# Side-chain swaps in a minibinder for a sunflower phytocyanin domain

The target was a phytocyanin domain, a cupredoxin, from Helianthus annuus.

Target sequence: MTSLKLNLVVVTTIVVAYLHFPTTMASNNWIVGGPRGWIVPPNPDYYESWKKGKEFFNSDEYWFVFKNRSHNVIDVNKEAFDACDPNKDTNATYITETRTRGVVFMTAGIKYLICSHHCSKGHKIMIDVKESKEEW

Starting binder sequence: MSLKELIKKFAKNEEQKEVAELVIEIAEEIEKAEKKGLIDEDDAEYLLEVLLGYSKAILQGNMSVEDAKEMMKDLIKEAVKEQKKKKKKKK

In silico complex, binder last:
Amino acid sequence: MTSLKLNLVVVTTIVVAYLHFPTTMASNNWIVGGPRGWIVPPNPDYYESWKKGKEFFNSDEYWFVFKNRSHNVIDVNKEAFDACDPNKDTNATYITETRTRGVVFMTAGIKYLICSHHCSKGHKIMIDVKESKEEW
Amino acid sequence: MSLKELIKKFAKNEEQKEVAELVIEIAEEIEKAEKKGLIDEDDAEYLLEVLLGYSKAILQGNMSVEDAKEMMKDLIKEAVKEQKKKKKKKK
Repeated sequence: MTSLKLNLVVVTTIVVAYLHFPTTMASNNWIVGGPRGWIVPPNPDYYESWKKGKEFFNSDEYWFVFKNRSHNVIDVNKEAFDACDPNKDTNATYITETRTRGVVFMTAGIKYLICSHHCSKGHKIMIDVKESKEEW
Repeated sequence: MSLKELIKKFAKNEEQKEVAELVIEIAEEIEKAEKKGLIDEDDAEYLLEVLLGYSKAILQGNMSVEDAKEMMKDLIKEAVKEQKKKKKKKK
């Protein structure tokens, strides 16, 4: 993949490519939680409602969007997810500490993602990520 | 022909035109903030990267133009605020 310095001209060109080449749209860009993003849920069904009717693949991008530095995203195992304690997973992956980023999962499977600061308030999501049908 | 007119020429429907307008408006805002020194080059590149991610999400029906615009403006504000805090700490 070519490293490209982003600016107004480059960004505009890439968007034109989105419009002309449908294959650039093959994988989804998911805004996790919808328009309000990655937040302490305002109600118990916030993340489940967002997932309803959607299929998630390991080729998709997952954007965890939050406005301030009080949140993070940690990929953990089920035990750590249920306990809201990333220390219960020796292989926990700290995806983002301070900024919104697109995430791609390398493998299919159930992904458990928490905000370590607010997990006990429901700031977590389980995503069943399916294997992409891409072949090489 | 302006860049705005060029990208609108390739847009085939109202949604694509709205995405084009969003991208140009927000990218210009980011570049202006960088030129004024309100955010640094790394922040500007990051915000443009997010803008690209949102534009794709909008075209896929995963985000509305209005929500993306509101969120991008909030992200720019937060980046500006964070830069001010860094400058105060380095005094």

All structures and binding outcomes described here were computed, not measured.

## The third helix and its neighbours

The first variant was Tyr46Phe + Lys56Glu + Glu78Tyr. The binder's Tyr46 had lain against the target's Arg99, Thr100 and Arg101, and Glu78 against its Lys67 and Asn68. Lys56 had touched the target's Tyr18, Met25 and Asn29 and hydrogen-bonded to the Ser27 backbone. This variant was predicted to bind much more weakly than the start. It could not be placed reliably on the target, and no single swap could be blamed.

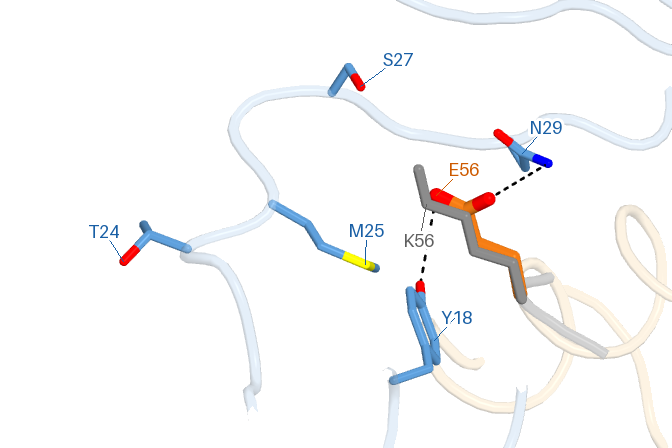
Lys56Glu near the target's Tyr18, Met25, Ser27 and Asn29, with the old side chain gray, the new one orange and target residues blue. These views use one predicted model apiece and draw its polar contacts as dashes; the text counts only contacts that most of the models share.

Glu45Asn replaced a third-helix glutamate that rested on the target's Leu6. The variant was predicted to bind more tightly and became the running best. Asn45 kept that contact and added a hydrogen bond to the Leu6 backbone, although the binder's Glu49 lost its salt bridge to the target's Arg101. An amide can donate a hydrogen bond where a carboxylate cannot, which may explain the gain.

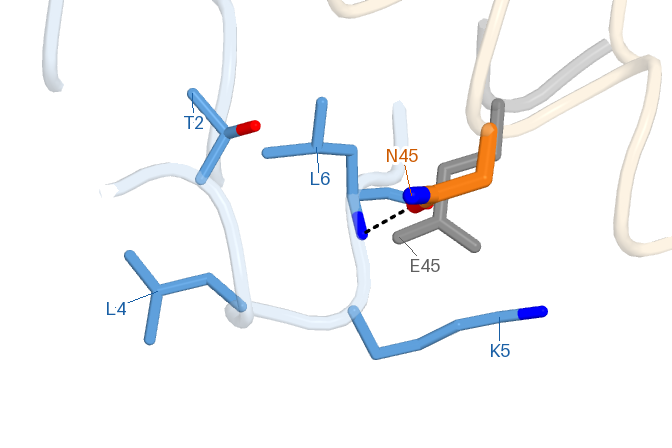
Glu45Asn beside the target's Leu4, Lys5 and Leu6.

Lys12Ser + Lys56His + Ala57Tyr came next. The binder's Lys12, in a loop, had no lasting target contact, Lys56 now also hydrogen-bonded to the target's Ser27 side chain and Thr24 backbone, and Ala57 sat against its Asn29 and Ile31. Predicted binding was much weaker than for the running best, and no dependable complex emerged. The new rings may have crowded the interface, but their effects were not separated.

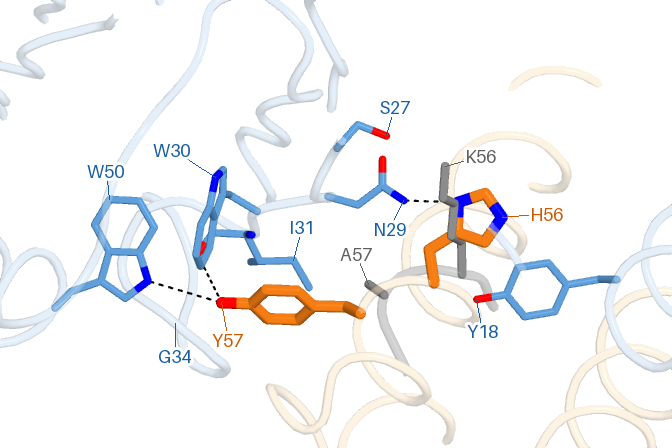
Lys56His and Ala57Tyr near the target's Tyr18, Ser27, Asn29 and Ile31.

## The first and third helices

In Phe10Thr + Glu41Gln + Asn45Leu, the outgoing phenylalanine had touched the target's Val16 and His20, the glutamate had formed a salt bridge with its Lys5, and the asparagine had bonded to its Leu6 backbone. The combination was predicted to bind more weakly. Thr10 reached only His20, Gln41 bonded to the target's Thr2 backbone instead, and Leu45 lay against its Asn7. The lost packing, salt bridge or Leu6 bond could each have mattered.

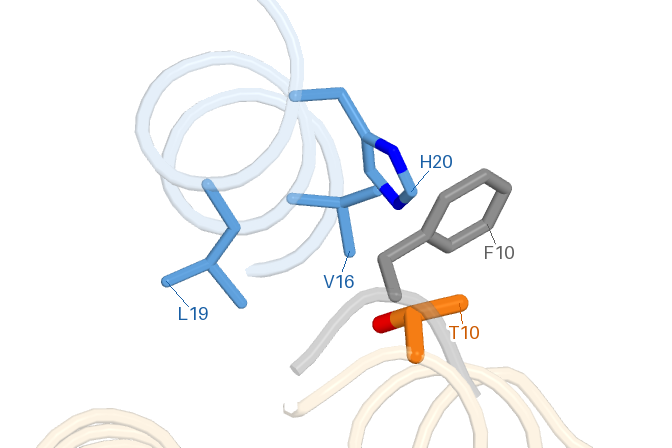
Phe10Thr facing the target's Val16, Leu19 and His20.

Lys56Asn shortened the binder side chain that ran past the target's Tyr18 to the Thr24 and Ser27 backbone. The prediction was for weaker binding. Asn56 still touched Met25 and Asn29 but lost Tyr18 and the hydrogen bonds, probably because it lacked lysine's reach.

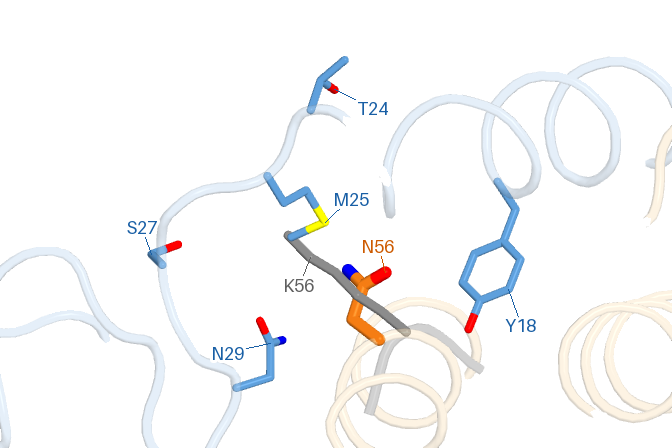
Lys56Asn among the target's Tyr18, Thr24, Met25, Ser27 and Asn29.

Leu3Gln + Glu41Gln + Glu49Asp altered the binder's contact with the target's Leu8 and Val9, its salt bridge to Lys5, and a faint contact with Leu6 and Trp63, respectively. This variant was predicted to bind far more weakly. Gln3 lay against Leu8 and Thr12, while Gln41 and Asp49 only brushed the target. A polar group on a nonpolar patch and the missing salt bridge were both plausible costs.

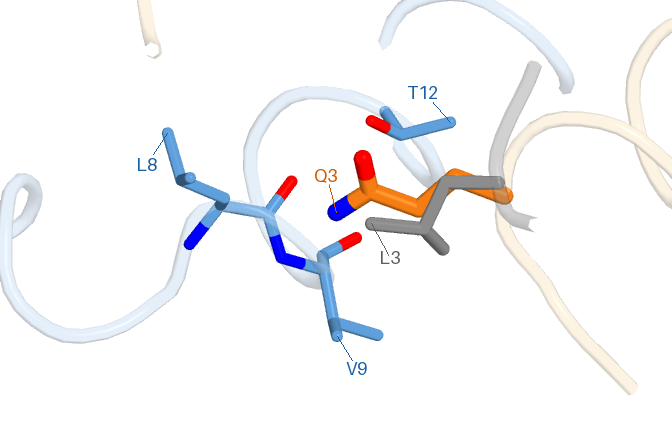
Leu3Gln next to the target's Leu8, Val9 and Thr12.

For Ile7Phe + Leu59Ile + Ala79Ile, the binder's Ile7 had covered the target's Thr12, Val15 and Val16, Leu59 had met its Tyr18, Leu19 and Met25, and Ala79 had no regular partner. Much weaker binding was predicted. Phe7 added Leu19, Ile59 kept the same partners, and Ile79 grazed the target's Arg99. Elsewhere, the binder's Glu31 and Asn45 lost their hydrogen bonds to the target backbone, suggesting that the reshaped surface seated differently.

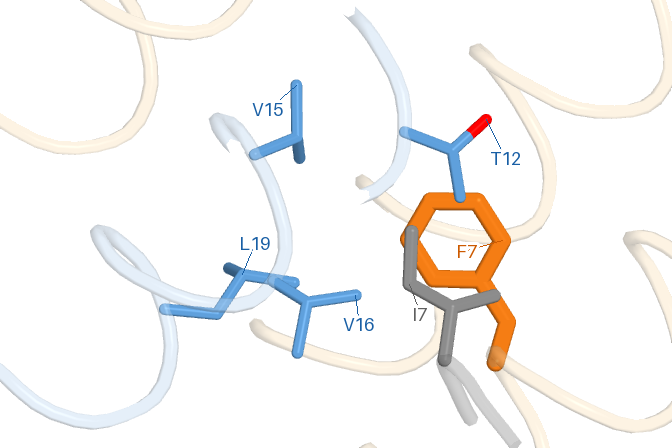
Ile7Phe against the target's Thr12, Val15, Val16 and Leu19.

## The fourth and third helices

Ala79Tyr put a large ring at a fourth-helix position that made no consistent target contact. It was predicted to bind more weakly than the running best. Tyr79 only skimmed the target's Arg99, and the binder's Lys56 lost its bond to the Ser27 side chain. Other contacts appeared, however, so the cause remained unclear.

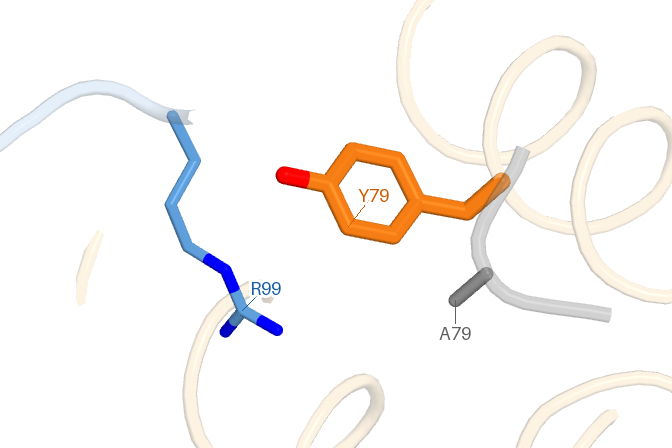
Ala79Tyr near the target's Arg99.

Leu52Ala trimmed a binder leucine that lay across the target's Leu6, Val11 and Ile14. This variant, too, was predicted to bind more weakly. Ala52 reached only Ile14, and Asn45 lost its bond to the Leu6 backbone. A methyl group was probably too small to cover this hydrophobic patch.

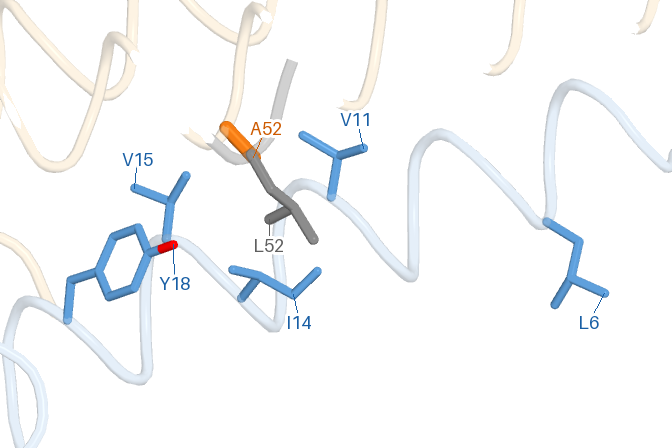
Leu52Ala facing the target's Leu6, Val11 and Ile14.

Lys56Asp reversed the charge on the binder residue that touched the target's Tyr18, Met25 and Asn29 and bonded to Thr24 and Ser27. Predicted binding fell sharply. Asp56 hydrogen-bonded to Tyr18 and touched Asn29 but lost the rest. It fared worse than the similarly sized asparagine, which suggested that negative charge near backbone carbonyls added to the cost of a short side chain.

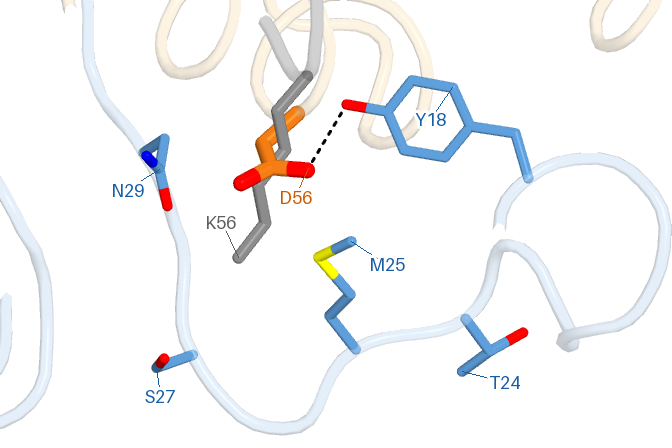
Lys56Asp with the target's Tyr18, Thr24, Met25, Ser27 and Asn29.

With Ala57His, a ring replaced the binder methyl group beside the target's Asn29 and Ile31. The variant was predicted to bind much more weakly, and its position on the target was uncertain. Together with the earlier variant containing Tyr57, this suggested little room for a ring here.

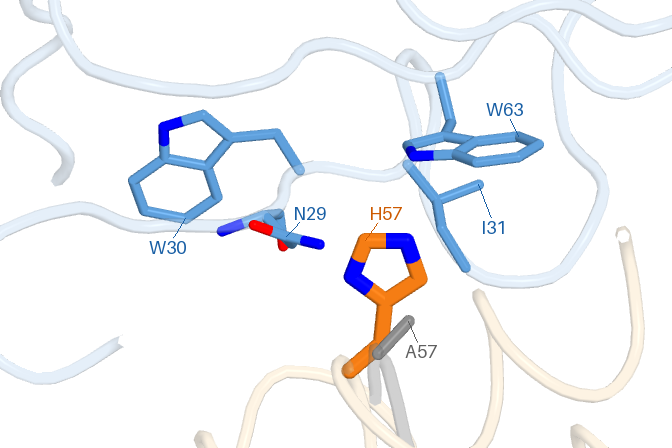
Ala57His near the target's Asn29, Trp30, Ile31 and Trp63.

## The first loop and surrounding helices

Ala11Trp enlarged a binder loop residue that only grazed the target's Leu19. A large drop in predicted binding followed. Trp11 found no lasting partner, and the binder's Leu3, Ile7 and Phe10 lost contact with the target's Leu8, Val15 and Val16, respectively. The bulk may have displaced the first helix.

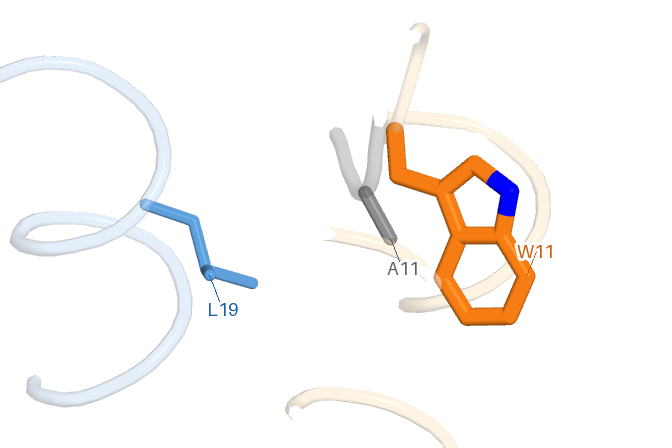
Ala11Trp near the target's Leu19.

Val19Ala shrank a second-helix residue in marginal contact with the target's Val15. The variant was predicted to bind far more weakly. Ala19 brushed the target's Tyr18, while the binder's Leu3 and Ile7 lost contacts along the target helix. The valine may have mattered chiefly as a support for the binder's first helix.

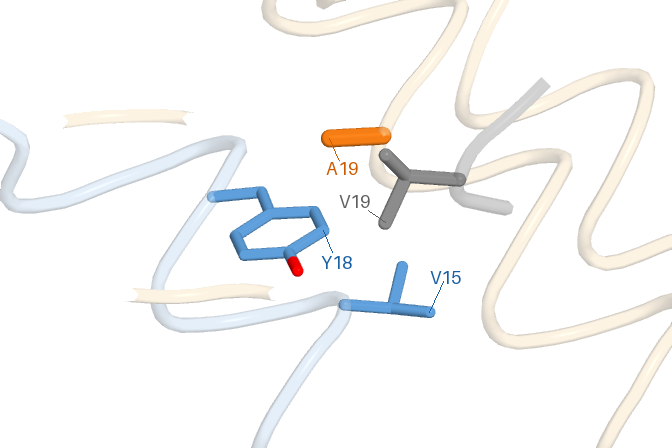
Val19Ala beside the target's Val15 and Tyr18.

Leu3Met + Glu34Lys + Glu41Lys replaced the leucine on the target's Leu8 and Val9 and the glutamates near its Lys5, which Glu34 grazed and Glu41 held in a salt bridge. Weaker binding was predicted. Met3 shifted to Val9 and Thr12, and neither new lysine kept a target contact. Repulsion from Lys5 was plausible, though the methionine may have contributed.

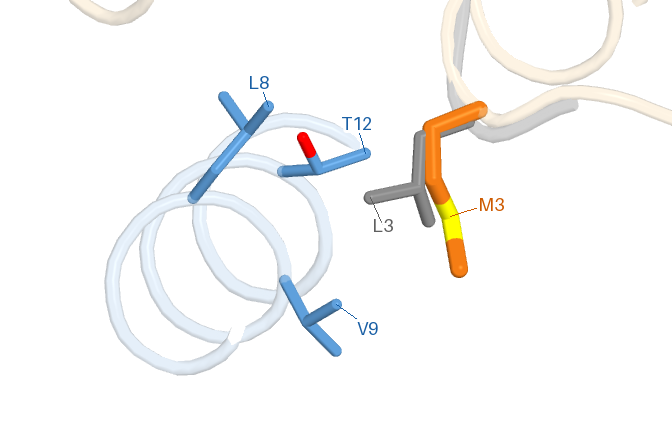
Leu3Met by the target's Leu8, Val9 and Thr12.

Tyr46Arg exchanged a binder ring that touched the target's Arg99 and hydrogen-bonded to its Thr100 backbone. The variant was predicted to bind more weakly. Arg46 still touched Arg99 but lost the bond and brought positive charges together, the likelier penalty.

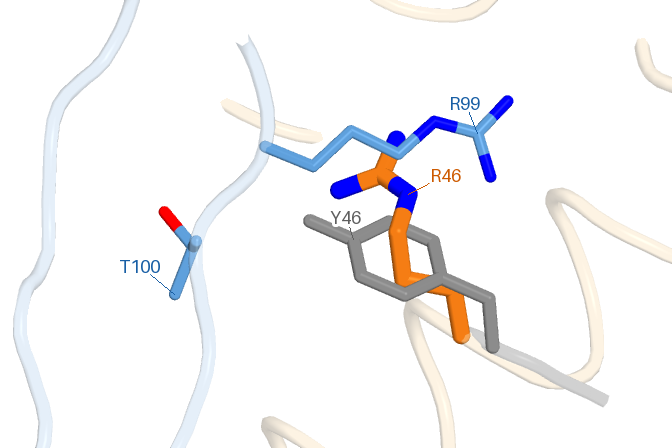
Tyr46Arg next to the target's Arg99 and Thr100.

Ala11Leu returned to the loop alanine at the edge of the target's Leu19. Predicted binding was again much weaker. Leu11 made only glancing contact with Leu19, while the binder's Phe10 came away from the target's Val16 and His20, and Ile7 from its Val15. As with tryptophan, extra volume seemed to unsettle the first helix.

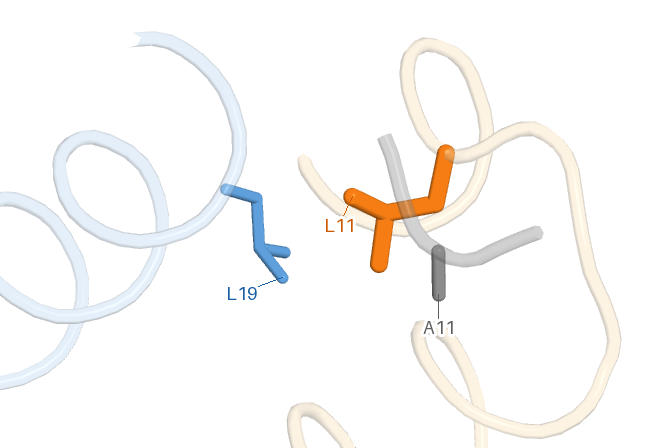
Ala11Leu near the target's Leu19.

## The second and third helices

Glu31Gln + Glu49His + Lys56Ser changed the binder glutamate bonded to the target's Leu8 backbone, the glutamate skimming its Leu6 and Trp63, and the lysine reaching its Thr24 and Ser27. This combination was predicted to bind much more weakly. Gln31 touched Leu8 without the bond, and His49 settled against Leu6 and Trp63. Ser56 bonded to the target's Asn29 but lost Thr24, Met25 and Ser27. That fitted the earlier results with short residues at 56, although the other swaps may have shared the blame.

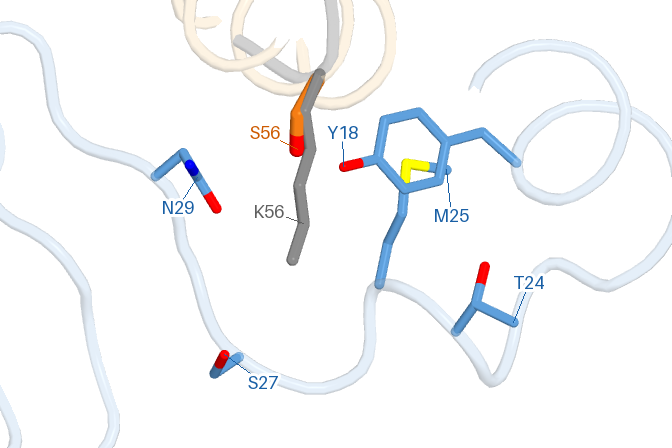
Lys56Ser among the target's Tyr18, Thr24, Met25, Ser27 and Asn29.

Tyr46Leu put an aliphatic side chain where the tyrosine had touched the target's Arg99 and bonded to its Thr100 backbone. It was predicted to bind more tightly and was carried forward, with Asn45, as the running best. Leu46 lay against both residues without a hydrogen bond. The binder's Val50 gained the target's Val65 and Tyr54 gained its Pro35, while Ala57 left Asn29 and Ile31. The smaller, neutral side chain may have let the third helix settle more favorably.

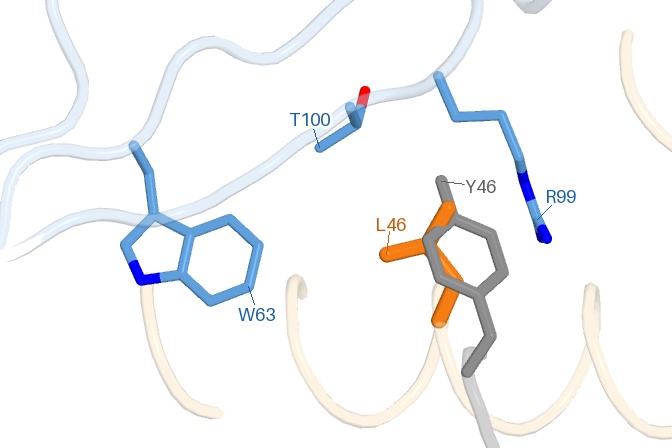
Tyr46Leu with the target's Trp63, Arg99 and Thr100.

Gln16Glu + Leu48Met + Gly53Ala was built on that design. The binder's Gln16 had touched the target's Leu19, Leu48 had covered its Leu6, Asn7 and Val11, and the Gly53 backbone had hydrogen-bonded to its Asn29. Tighter binding was predicted, and all three swaps were kept. Glu16 and Met48 retained their partners, and Ala53 traded the bond for contact with the target's Trp63. The binder's Lys12 and Gln60 gained bonds to the target backbone at Leu19 and Met25. Alanine may have filled a gap and steadied the helix, but no swap was tested alone.

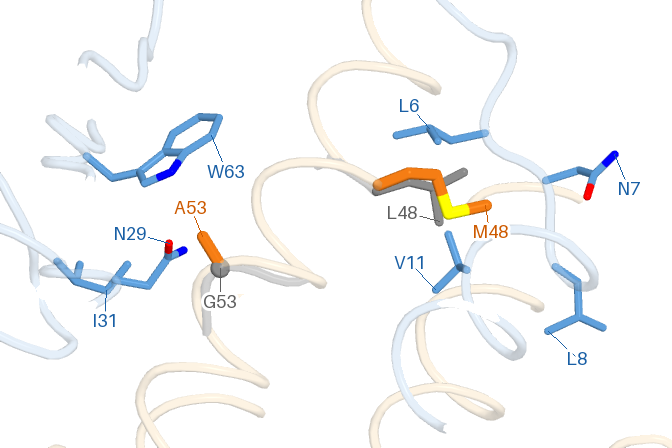
Leu48Met and Gly53Ala near the target's Leu6, Asn7, Val11, Asn29 and Trp63.

## The interface as a whole

The overall best design carried Gln16Glu + Glu45Asn + Tyr46Leu + Leu48Met + Gly53Ala. It was predicted to bind much more tightly than the start, with a confidently modelled interface.

Final binder sequence: MSLKELIKKFAKNEEEKEVAELVIEIAEEIEKAEKKGLIDEDDANLLMEVLLAYSKAILQGNMSVEDAKEMMKDLIKEAVKEQKKKKKKKK

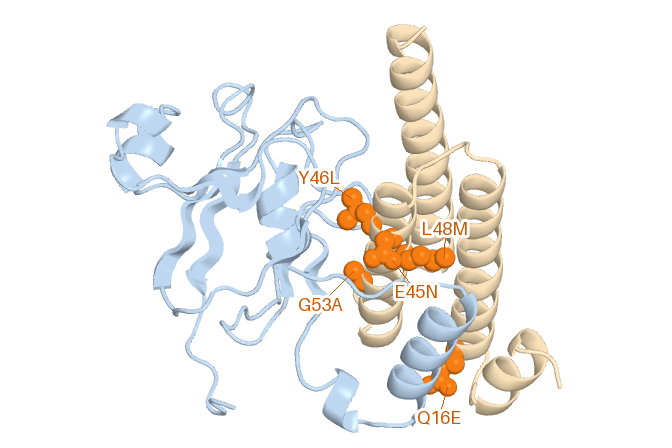
The final complex, with the target pale blue, the binder pale orange and the side chains that differ from the start as orange spheres.

The predictions favored hydrophobic cover along the target's stretch from Leu6 to His20, supplied by the binder's Leu3, Ile7, Phe10, Met48, Leu52 and Leu59. On the target's strands, the binder's Val50, Ala53 and Tyr54 covered Trp63, Val65 and Ile31. Single swaps supported keeping leucine-sized bulk at binder position 52 and valine behind the interface at 19, and favored leucine over tyrosine or arginine at 46, beside the target's Arg99 and Thr100.

Among polar residues, the predictions favored asparagine at binder position 45 for the target's Leu6 backbone and a long, positive lysine at 56 for its Thr24 and Ser27 backbone. Glutamates near the target's Lys5 also seemed useful, though they were changed only in combinations. The predictions argued against short or acidic residues at binder position 56, positive charge facing the target's Arg99, rings at binder positions 57 and 79, and anything as large as leucine at 11.